Mutating a minibinder against an IPExxxVDY family protein

The target was an IPExxxVDY family protein from Flavobacteriaceae.

Target sequence: MQILEESYEEEFALVGIYTNLEDYALAYALNESLRLHLRKAETDLVFSSEVIYPYFEWKDEMYDREWSLLINSCITTHQSASGNLFPEEPSFSNHLLVPEYKEVNFLLKVEPEALDAELLLKIKSIPKVIAAYVIETTKLKSKHNLIF

Starting binder sequence: DAAELRRRFRRRFSPEQAEFLEEIRPYFTESEIERKFDAGDPDFFALVEEMYEEWLRQRRERQ

In silico complex, binder last:
Amino acid sequence: MQILEESYEEEFALVGIYTNLEDYALAYALNESLRLHLRKAETDLVFSSEVIYPYFEWKDEMYDREWSLLINSCITTHQSASGNLFPEEPSFSNHLLVPEYKEVNFLLKVEPEALDAELLLKIKSIPKVIAAYVIETTKLKSKHNLIF
Amino acid sequence: DAAELRRRFRRRFSPEQAEFLEEIRPYFTESEIERKFDAGDPDFFALVEEMYEEWLRQRRERQ
């Protein structure tokens, strides 16, 4: 049990990013700045019929690493099932991959871990990136949302 | 007619611009490109123009 837990602690690194950029714009900036090849994934991350996250991915065959750019938030709209009310008031739910860090809107995951200070500095230097920092995954209660 | 819209889209771009659009395809699904183009999203077009200018700059450096 402890061996498996120690293995999980070293499986991936996570960077939280706060930016007003759209997902495709951030993916482009990361590719240029970090020399990655992120591409829109063919299939989305599906947690339910209503909770679906598009994401970007790249499997770096040369270094045997996998990179993922994830959107932290998925907002769903619900209408009351009770009935014949008109006009209808919509209800909104915000589903976070990492609720512990609701202030970041993107997550950059690299598996196995391959972050250093230079990489983080490059991310922070991207125009319109407001904040970026390493998220420690060892005690992250939401870690299971990032294993797919 | 979606086919007619796609033909009009292609007519608006030079062969050079069409080549550039193939370079940015990995960032979008096909349906996403069509939706944003049809909607006239100014932020989308601003980004595409920025990417195009950078692509042109890199292309000139390869000469």
């Amino acid at each position: 049990m402890q061996i498996l837990e120690e293995s999980y602690e070293e499986e991936f690194a996570l960077v939280g990013i706060y930016t007003n950029l759209e997902d495709y714009a951030l993916a482009y900036a990361l590719n240029e700045s970090l020399r990655l090849h992120l591409r829109k994934a063919e299939t989305d991350l599906v947690f339910s019929s209503e909770v679906i996250y598009p994401y970007f991915e790249w499997k770096d065959e040369m270094y045997d690493r996998e990179w993922s750019l994830l959107i932290n938030s998925c907002i769903t709209t619900h209408q009351s099932a009770s009935g014949n009310l008109f006009p209808e008031e919509p209800s909104f739910s915000n589903h976070l991959l990492v609720p512990e860090y609701k202030e970041v809107n993107f997550l950059l995951k690299v598996e196995p871990e391959a972050l250093d200070a230079e990489l983080l500095l490059k991310i922070k230097s991207i125009p319109k990136v407001i904040a970026a920092y390493v998220i420690e995954t060892t005690k992250l209660k939401s870690k299971h949302n990032l294993i797919f | 007619d979606a086919a007619e819209l796609r033909r009009r889209f292609r007519r608006r771009f030079s062969p050079e611009q069409a080549e550039f659009l193939e370079e940015i395809r990995p960032y979008f699904t096909e349906s996403e490109i069509e939706r944003k183009f049809d909607a006239g999203d100014p932020d989308f077009f601003a980004l595409v123009e920025e990417m195009y200018e950078e692509w042109l700059r890199q292309r000139r450096e390869r000469q």

Every statement about binding here traces back to a prediction, with structures and outcomes alike computed rather than measured.

The first mutant was L47F, in the binder's fourth helix. The starting design could not be placed reliably on the target, so Leu47 had no contacts to assign. Predicted binding was improved, and this mutant became the running best. Phe47 lay against target Tyr24, Ala25 and Tyr28. A broad, nonpolar ring probably covered this helical patch more fully than leucine could.

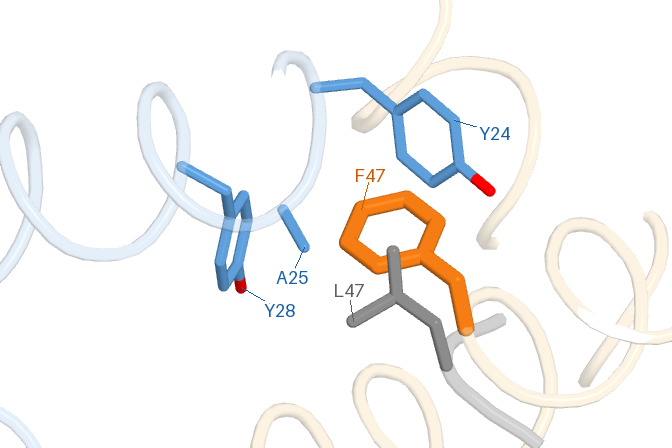
L47F with target Tyr24, Ala25 and Tyr28; in the close-ups the old side chain is gray, the new one orange and the target's residues blue. In every panel, a dashed line is a polar contact in that particular model; the text follows the consensus of the predictions, so the two can differ.

F28E changed a binder loop residue that rested on target Tyr24. Predicted affinity fell sharply, and the binder's position on the target became uncertain. A carboxylate is costly to shield from water and was likely a poor substitute for a hydrophobic contact.

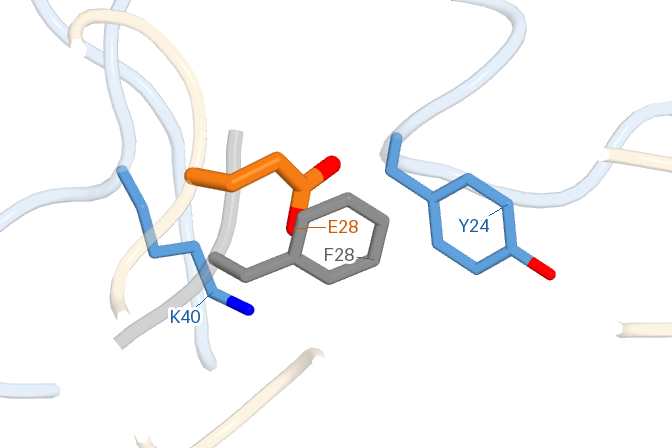
F28E overlaid on the earlier design's pose, with target Tyr24 and Lys40.

In the binder's fourth helix, Phe44 hydrogen-bonded through its backbone to target Tyr24. The mutation F44W gave a poorer predicted binder, with no dependable docking arrangement. Tryptophan has the same backbone groups, so the bond alone did not explain the loss. The larger ring may have disturbed the local fit.

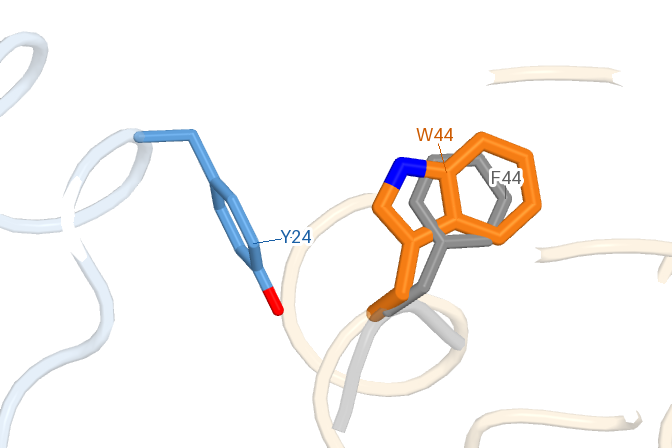
F44W with target Tyr24.

Q58E lay farther along that helix, where Gln58 only grazed target Glu32. Predicted binding was essentially unchanged, and the mutation was not kept. Glu58 brought a negative charge near that of target Glu32, but at the edge of the interface water may have screened the repulsion.

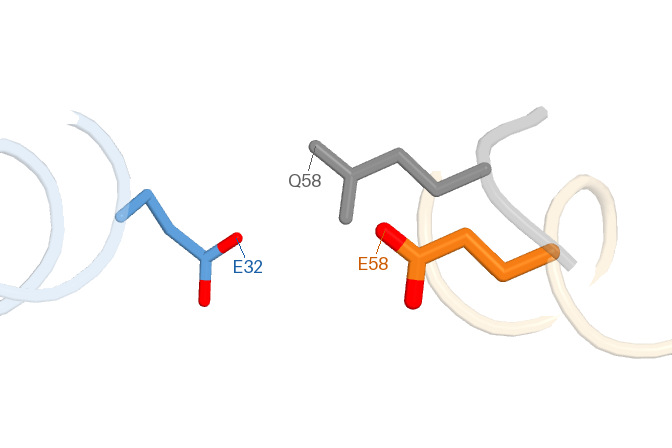
Q58E with target Glu32.

F44L returned to the binder residue whose backbone bonded to target Tyr24. Predicted binding was weaker than for the running best, and the complex was no longer well defined. With both a larger and a smaller side chain faring worse, the shape of phenylalanine seemed to matter, perhaps for holding the backbone in position.

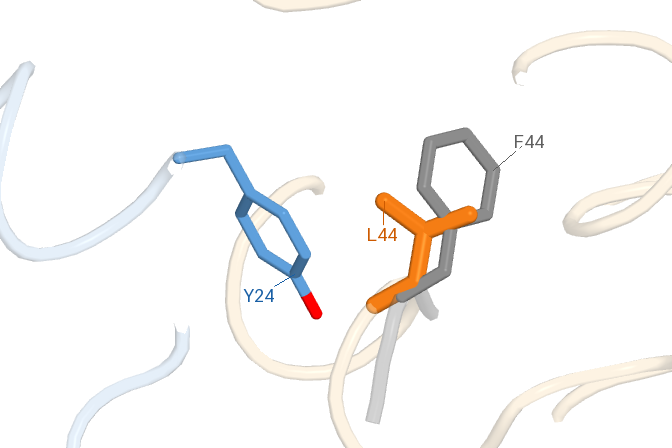
F44L with target Tyr24.

F28D put aspartate in place of the binder loop ring that leaned on target Tyr24. It was predicted to destabilize the complex severely, and no trustworthy placement emerged. As with glutamate, the likely problem was a charge where nonpolar surface was needed.

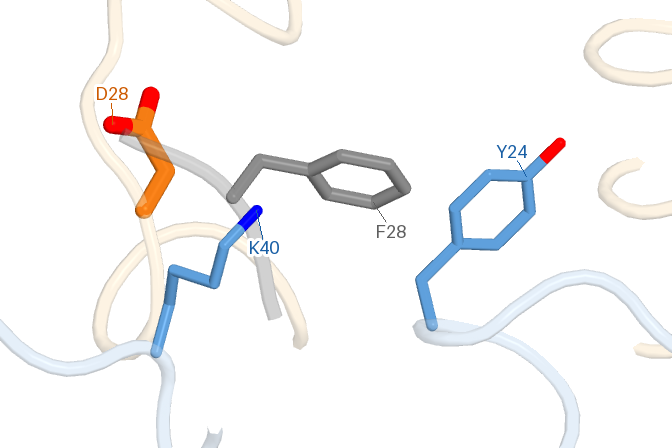
F28D overlaid on the earlier design's pose, with target Tyr24 and Lys40.

F47Y added a hydroxyl to the binder ring that covered target Tyr24, Ala25 and Tyr28. Predicted binding was greatly reduced, and the docking became ambiguous. The ring tip may have been too enclosed to accept an extra atom, especially one needing a hydrogen-bond partner.

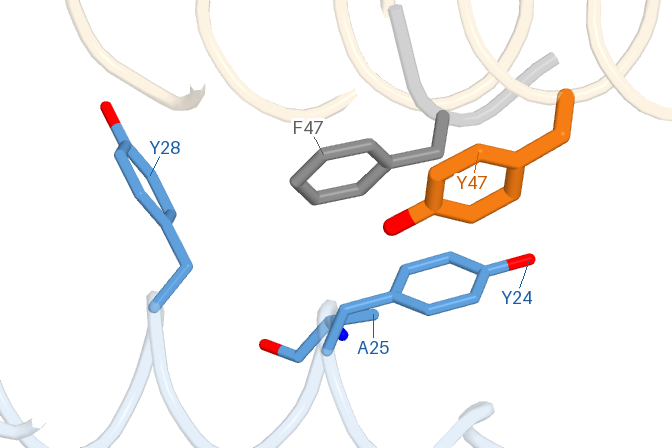
F47Y with target Tyr24, Ala25 and Tyr28.

F28Y made the same addition to binder Phe28, next to target Tyr24. The result was a far poorer predicted binder, without a settled position on the target. Keeping the ring was therefore not enough. This site appeared to reject a neutral polar group as well as a charged one, and the added length may also have crowded it.

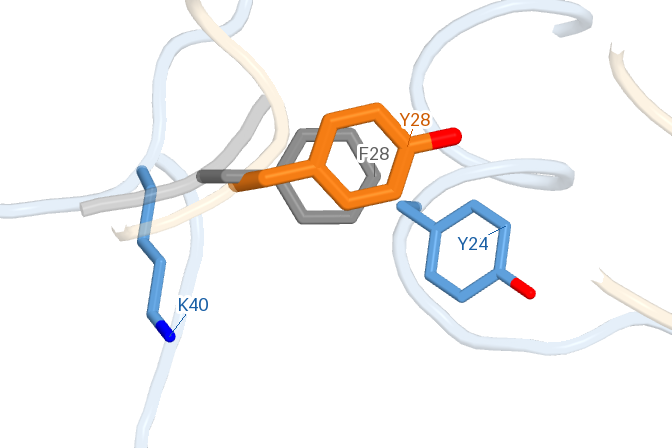
F28Y with target Tyr24 and Lys40.

Binder Tyr27, in the second helix, pressed against target Ala27, Tyr28 and Phe56 and hydrogen-bonded to target Asn31. With Y27N, predicted affinity dropped steeply and the interface could not be modelled with confidence. Asparagine can form hydrogen bonds, but it probably lacked both the reach and the nonpolar face of tyrosine.

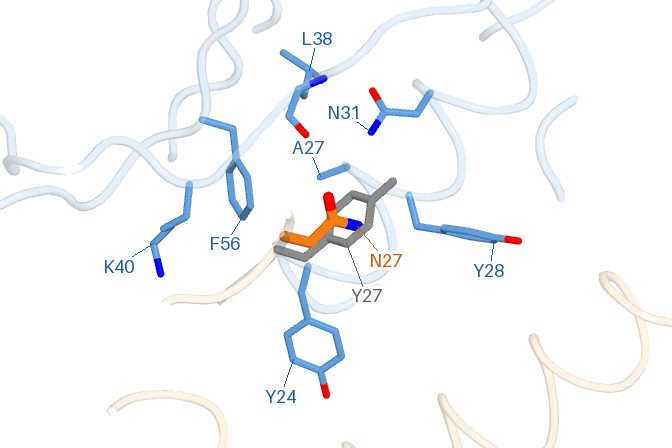
Y27N with target Tyr24, Ala27, Tyr28, Asn31, Leu38, Lys40 and Phe56.

K36V altered the binder's third helix, where Lys36 made only a light contact with target Tyr24. Predicted binding was reduced, and the binder's placement became unreliable. So small a contact did not readily explain this. Valine branches next to the backbone and is less suited to helices than lysine, so the cost may have arisen within the binder.

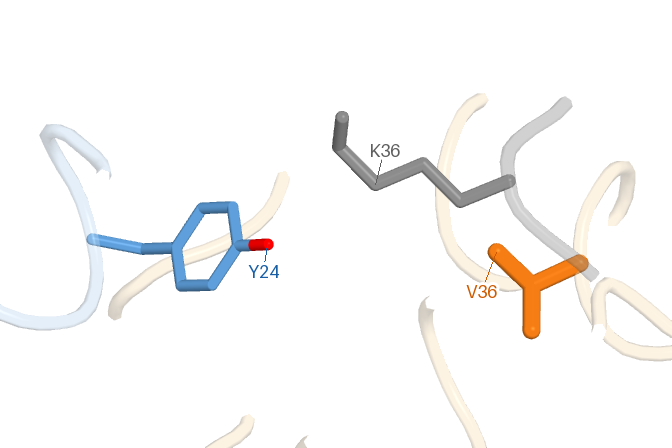
K36V with target Tyr24.

Y27V replaced the binder tyrosine that met target Ala27, Tyr28, Asn31 and Phe56. Predicted binding was much weaker, with no clear bound arrangement. Neither a small polar residue nor a small hydrophobic one had stood in for tyrosine, which suggested that its size, possibly together with its hydroxyl, was needed.

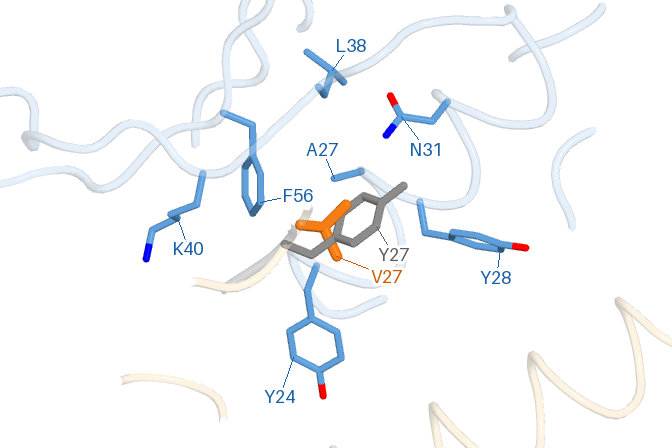
Y27V with target Tyr24, Ala27, Tyr28, Asn31, Leu38, Lys40 and Phe56.

Binder Glu32, in the third helix, formed a salt bridge with target Lys40 but also sat near the like charge of target Asp23. E32V was predicted to destabilize the complex greatly, and left its geometry uncertain. Valine could neither attract the lysine nor repel the aspartate, so the bridge was probably worth more than the repulsion cost. Valine's poor fit to helices may have added to the loss.

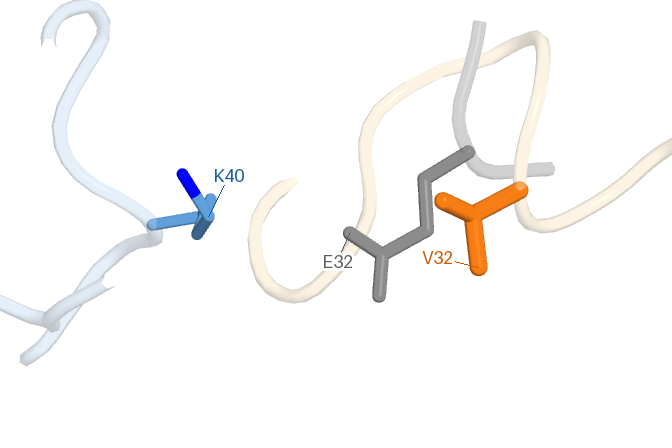
E32V with target Lys40.

K36T again changed the binder lysine that brushed target Tyr24. Predicted affinity fell a long way, and the model gave no firm placement. Threonine is more polar than valine but shares its short, branched shape. Both mutants may have strained the helix or missed the long lysine chain, though the contacts did not show why threonine fared worse.

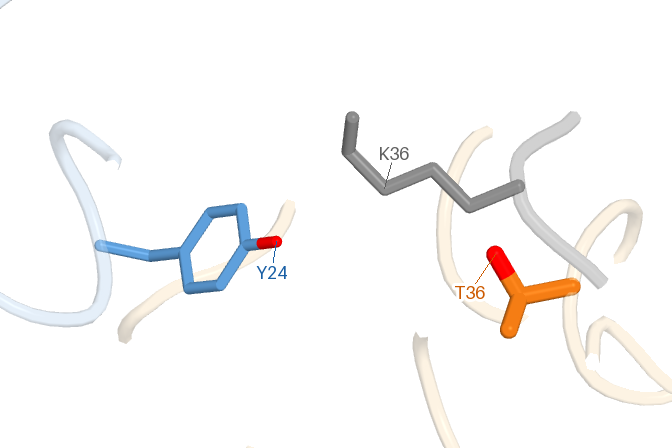
K36T with target Tyr24.

F44M put a flexible side chain on the binder residue with the backbone bond to target Tyr24. This mutant was a poorer predicted binder, and its docking was in doubt. All the replacements tried here were hydrophobic, so hydrophobicity alone seemed insufficient. Phenylalanine's particular shape may have supported the binder's fold beneath the interface.

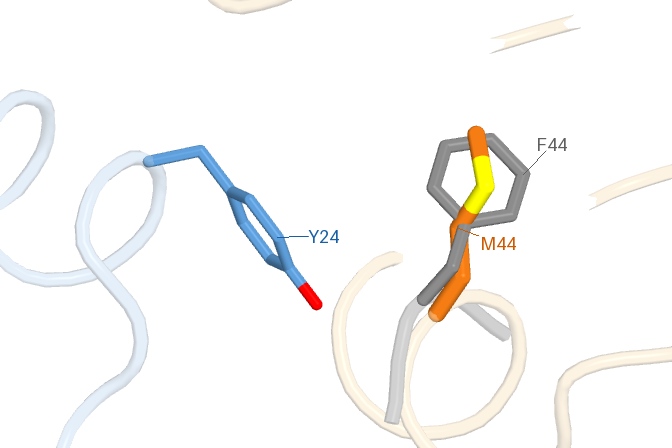
F44M with target Tyr24.

F28L exchanged the binder loop ring on target Tyr24 for an aliphatic side chain. Predicted binding was stronger, and the mutant, carrying L47F and F28L, became the running best. Leu28 kept the contact with Tyr24, while elsewhere binder Glu54 came close to the like-charged target Glu32. Set beside the glutamate, aspartate and tyrosine mutants, this suggested a site that needed a wholly nonpolar residue, with the smaller leucine perhaps fitting more comfortably than phenylalanine.

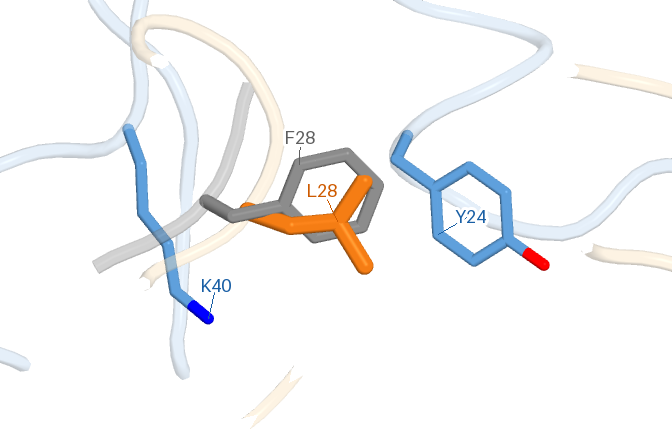
F28L with target Tyr24 and Lys40.

Binder Pro26, in the second helix, lay against target Arg39 and made a backbone-to-backbone hydrogen bond with target Lys40. Predicted affinity rose with P26I, which joined the two earlier mutations in the running best. Ile26 kept the same interactions, so the contacts did not account for the gain. Isoleucine may have offered more nonpolar surface to the arginine's carbon chain, or freed the backbone from the constraint of proline's ring.

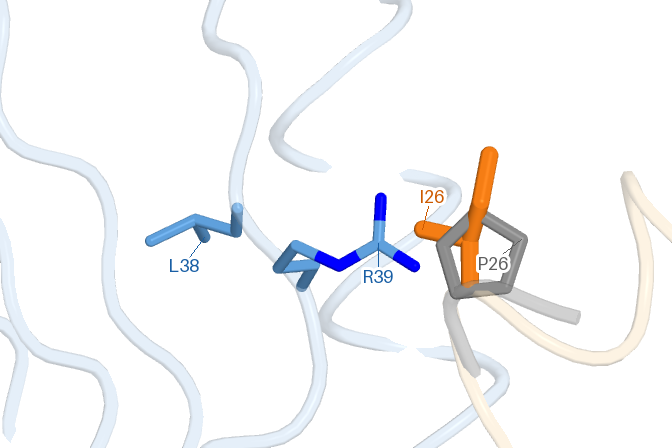
P26I with target Leu38 and Arg39.

E54N neutralized the residue in the binder's fourth helix whose charge sat near target Glu32. Predicted binding stayed about level, and the running best was retained. Asn54 removed the like-charge pairing and hydrogen-bonded to target Tyr28. As with Q58E, charge near target Glu32 seemed to count for little, and an exposed hydrogen bond may merely have replaced one to water.

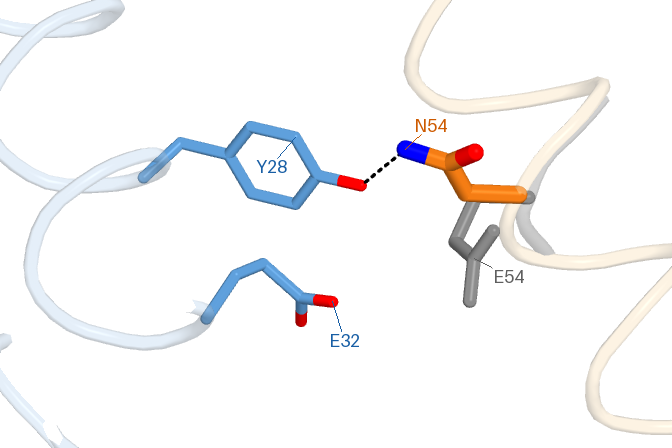
E54N with target Tyr28 and Glu32.

The best design overall carried P26I, F28L and L47F. It was a far better predicted binder than the starting design, and its interface was modelled with confidence.

Final binder sequence: DAAELRRRFRRRFSPEQAEFLEEIRIYLTESEIERKFDAGDPDFFAFVEEMYEEWLRQRRERQ

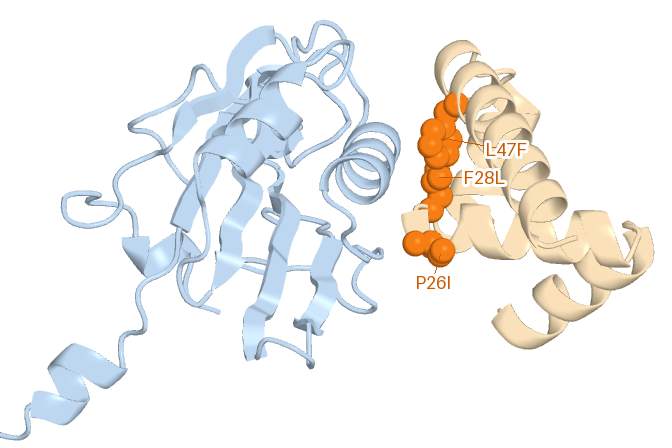
The final complex, with the target in pale blue, the binder in pale orange and the side chains that differ from the start as orange spheres.

The predictions favored a binder that covered the target's helical patch of Tyr24, Ala25, Ala27 and Tyr28 with closely fitted, largely nonpolar side chains. Binder position 47 did best with phenylalanine and position 28 with leucine. Position 27 favored tyrosine, which in the final model touched target Tyr24, Ala27, Tyr28 and Phe56 and hydrogen-bonded to Asn31. Binder Met51 also rested on target Tyr28, though it was never varied.

At the neighboring target loop, the predictions favored isoleucine over proline at binder position 26, against Arg39 and backbone-bonded to Lys40, and glutamate at binder position 32 for the salt bridge to Lys40. Binder Phe44 and Lys36, the latter lying against target Tyr24 in the final model, were preferred to every replacement tried, despite their modest contacts when mutated.

The changes to avoid, by these predictions, were a hydroxyl on the ring at binder position 47, polar or charged groups at 28, small residues at 27, and short branched residues at 32 or 36. Adjusting charge near target Glu32, from binder position 54 or 58, made little difference to predicted binding.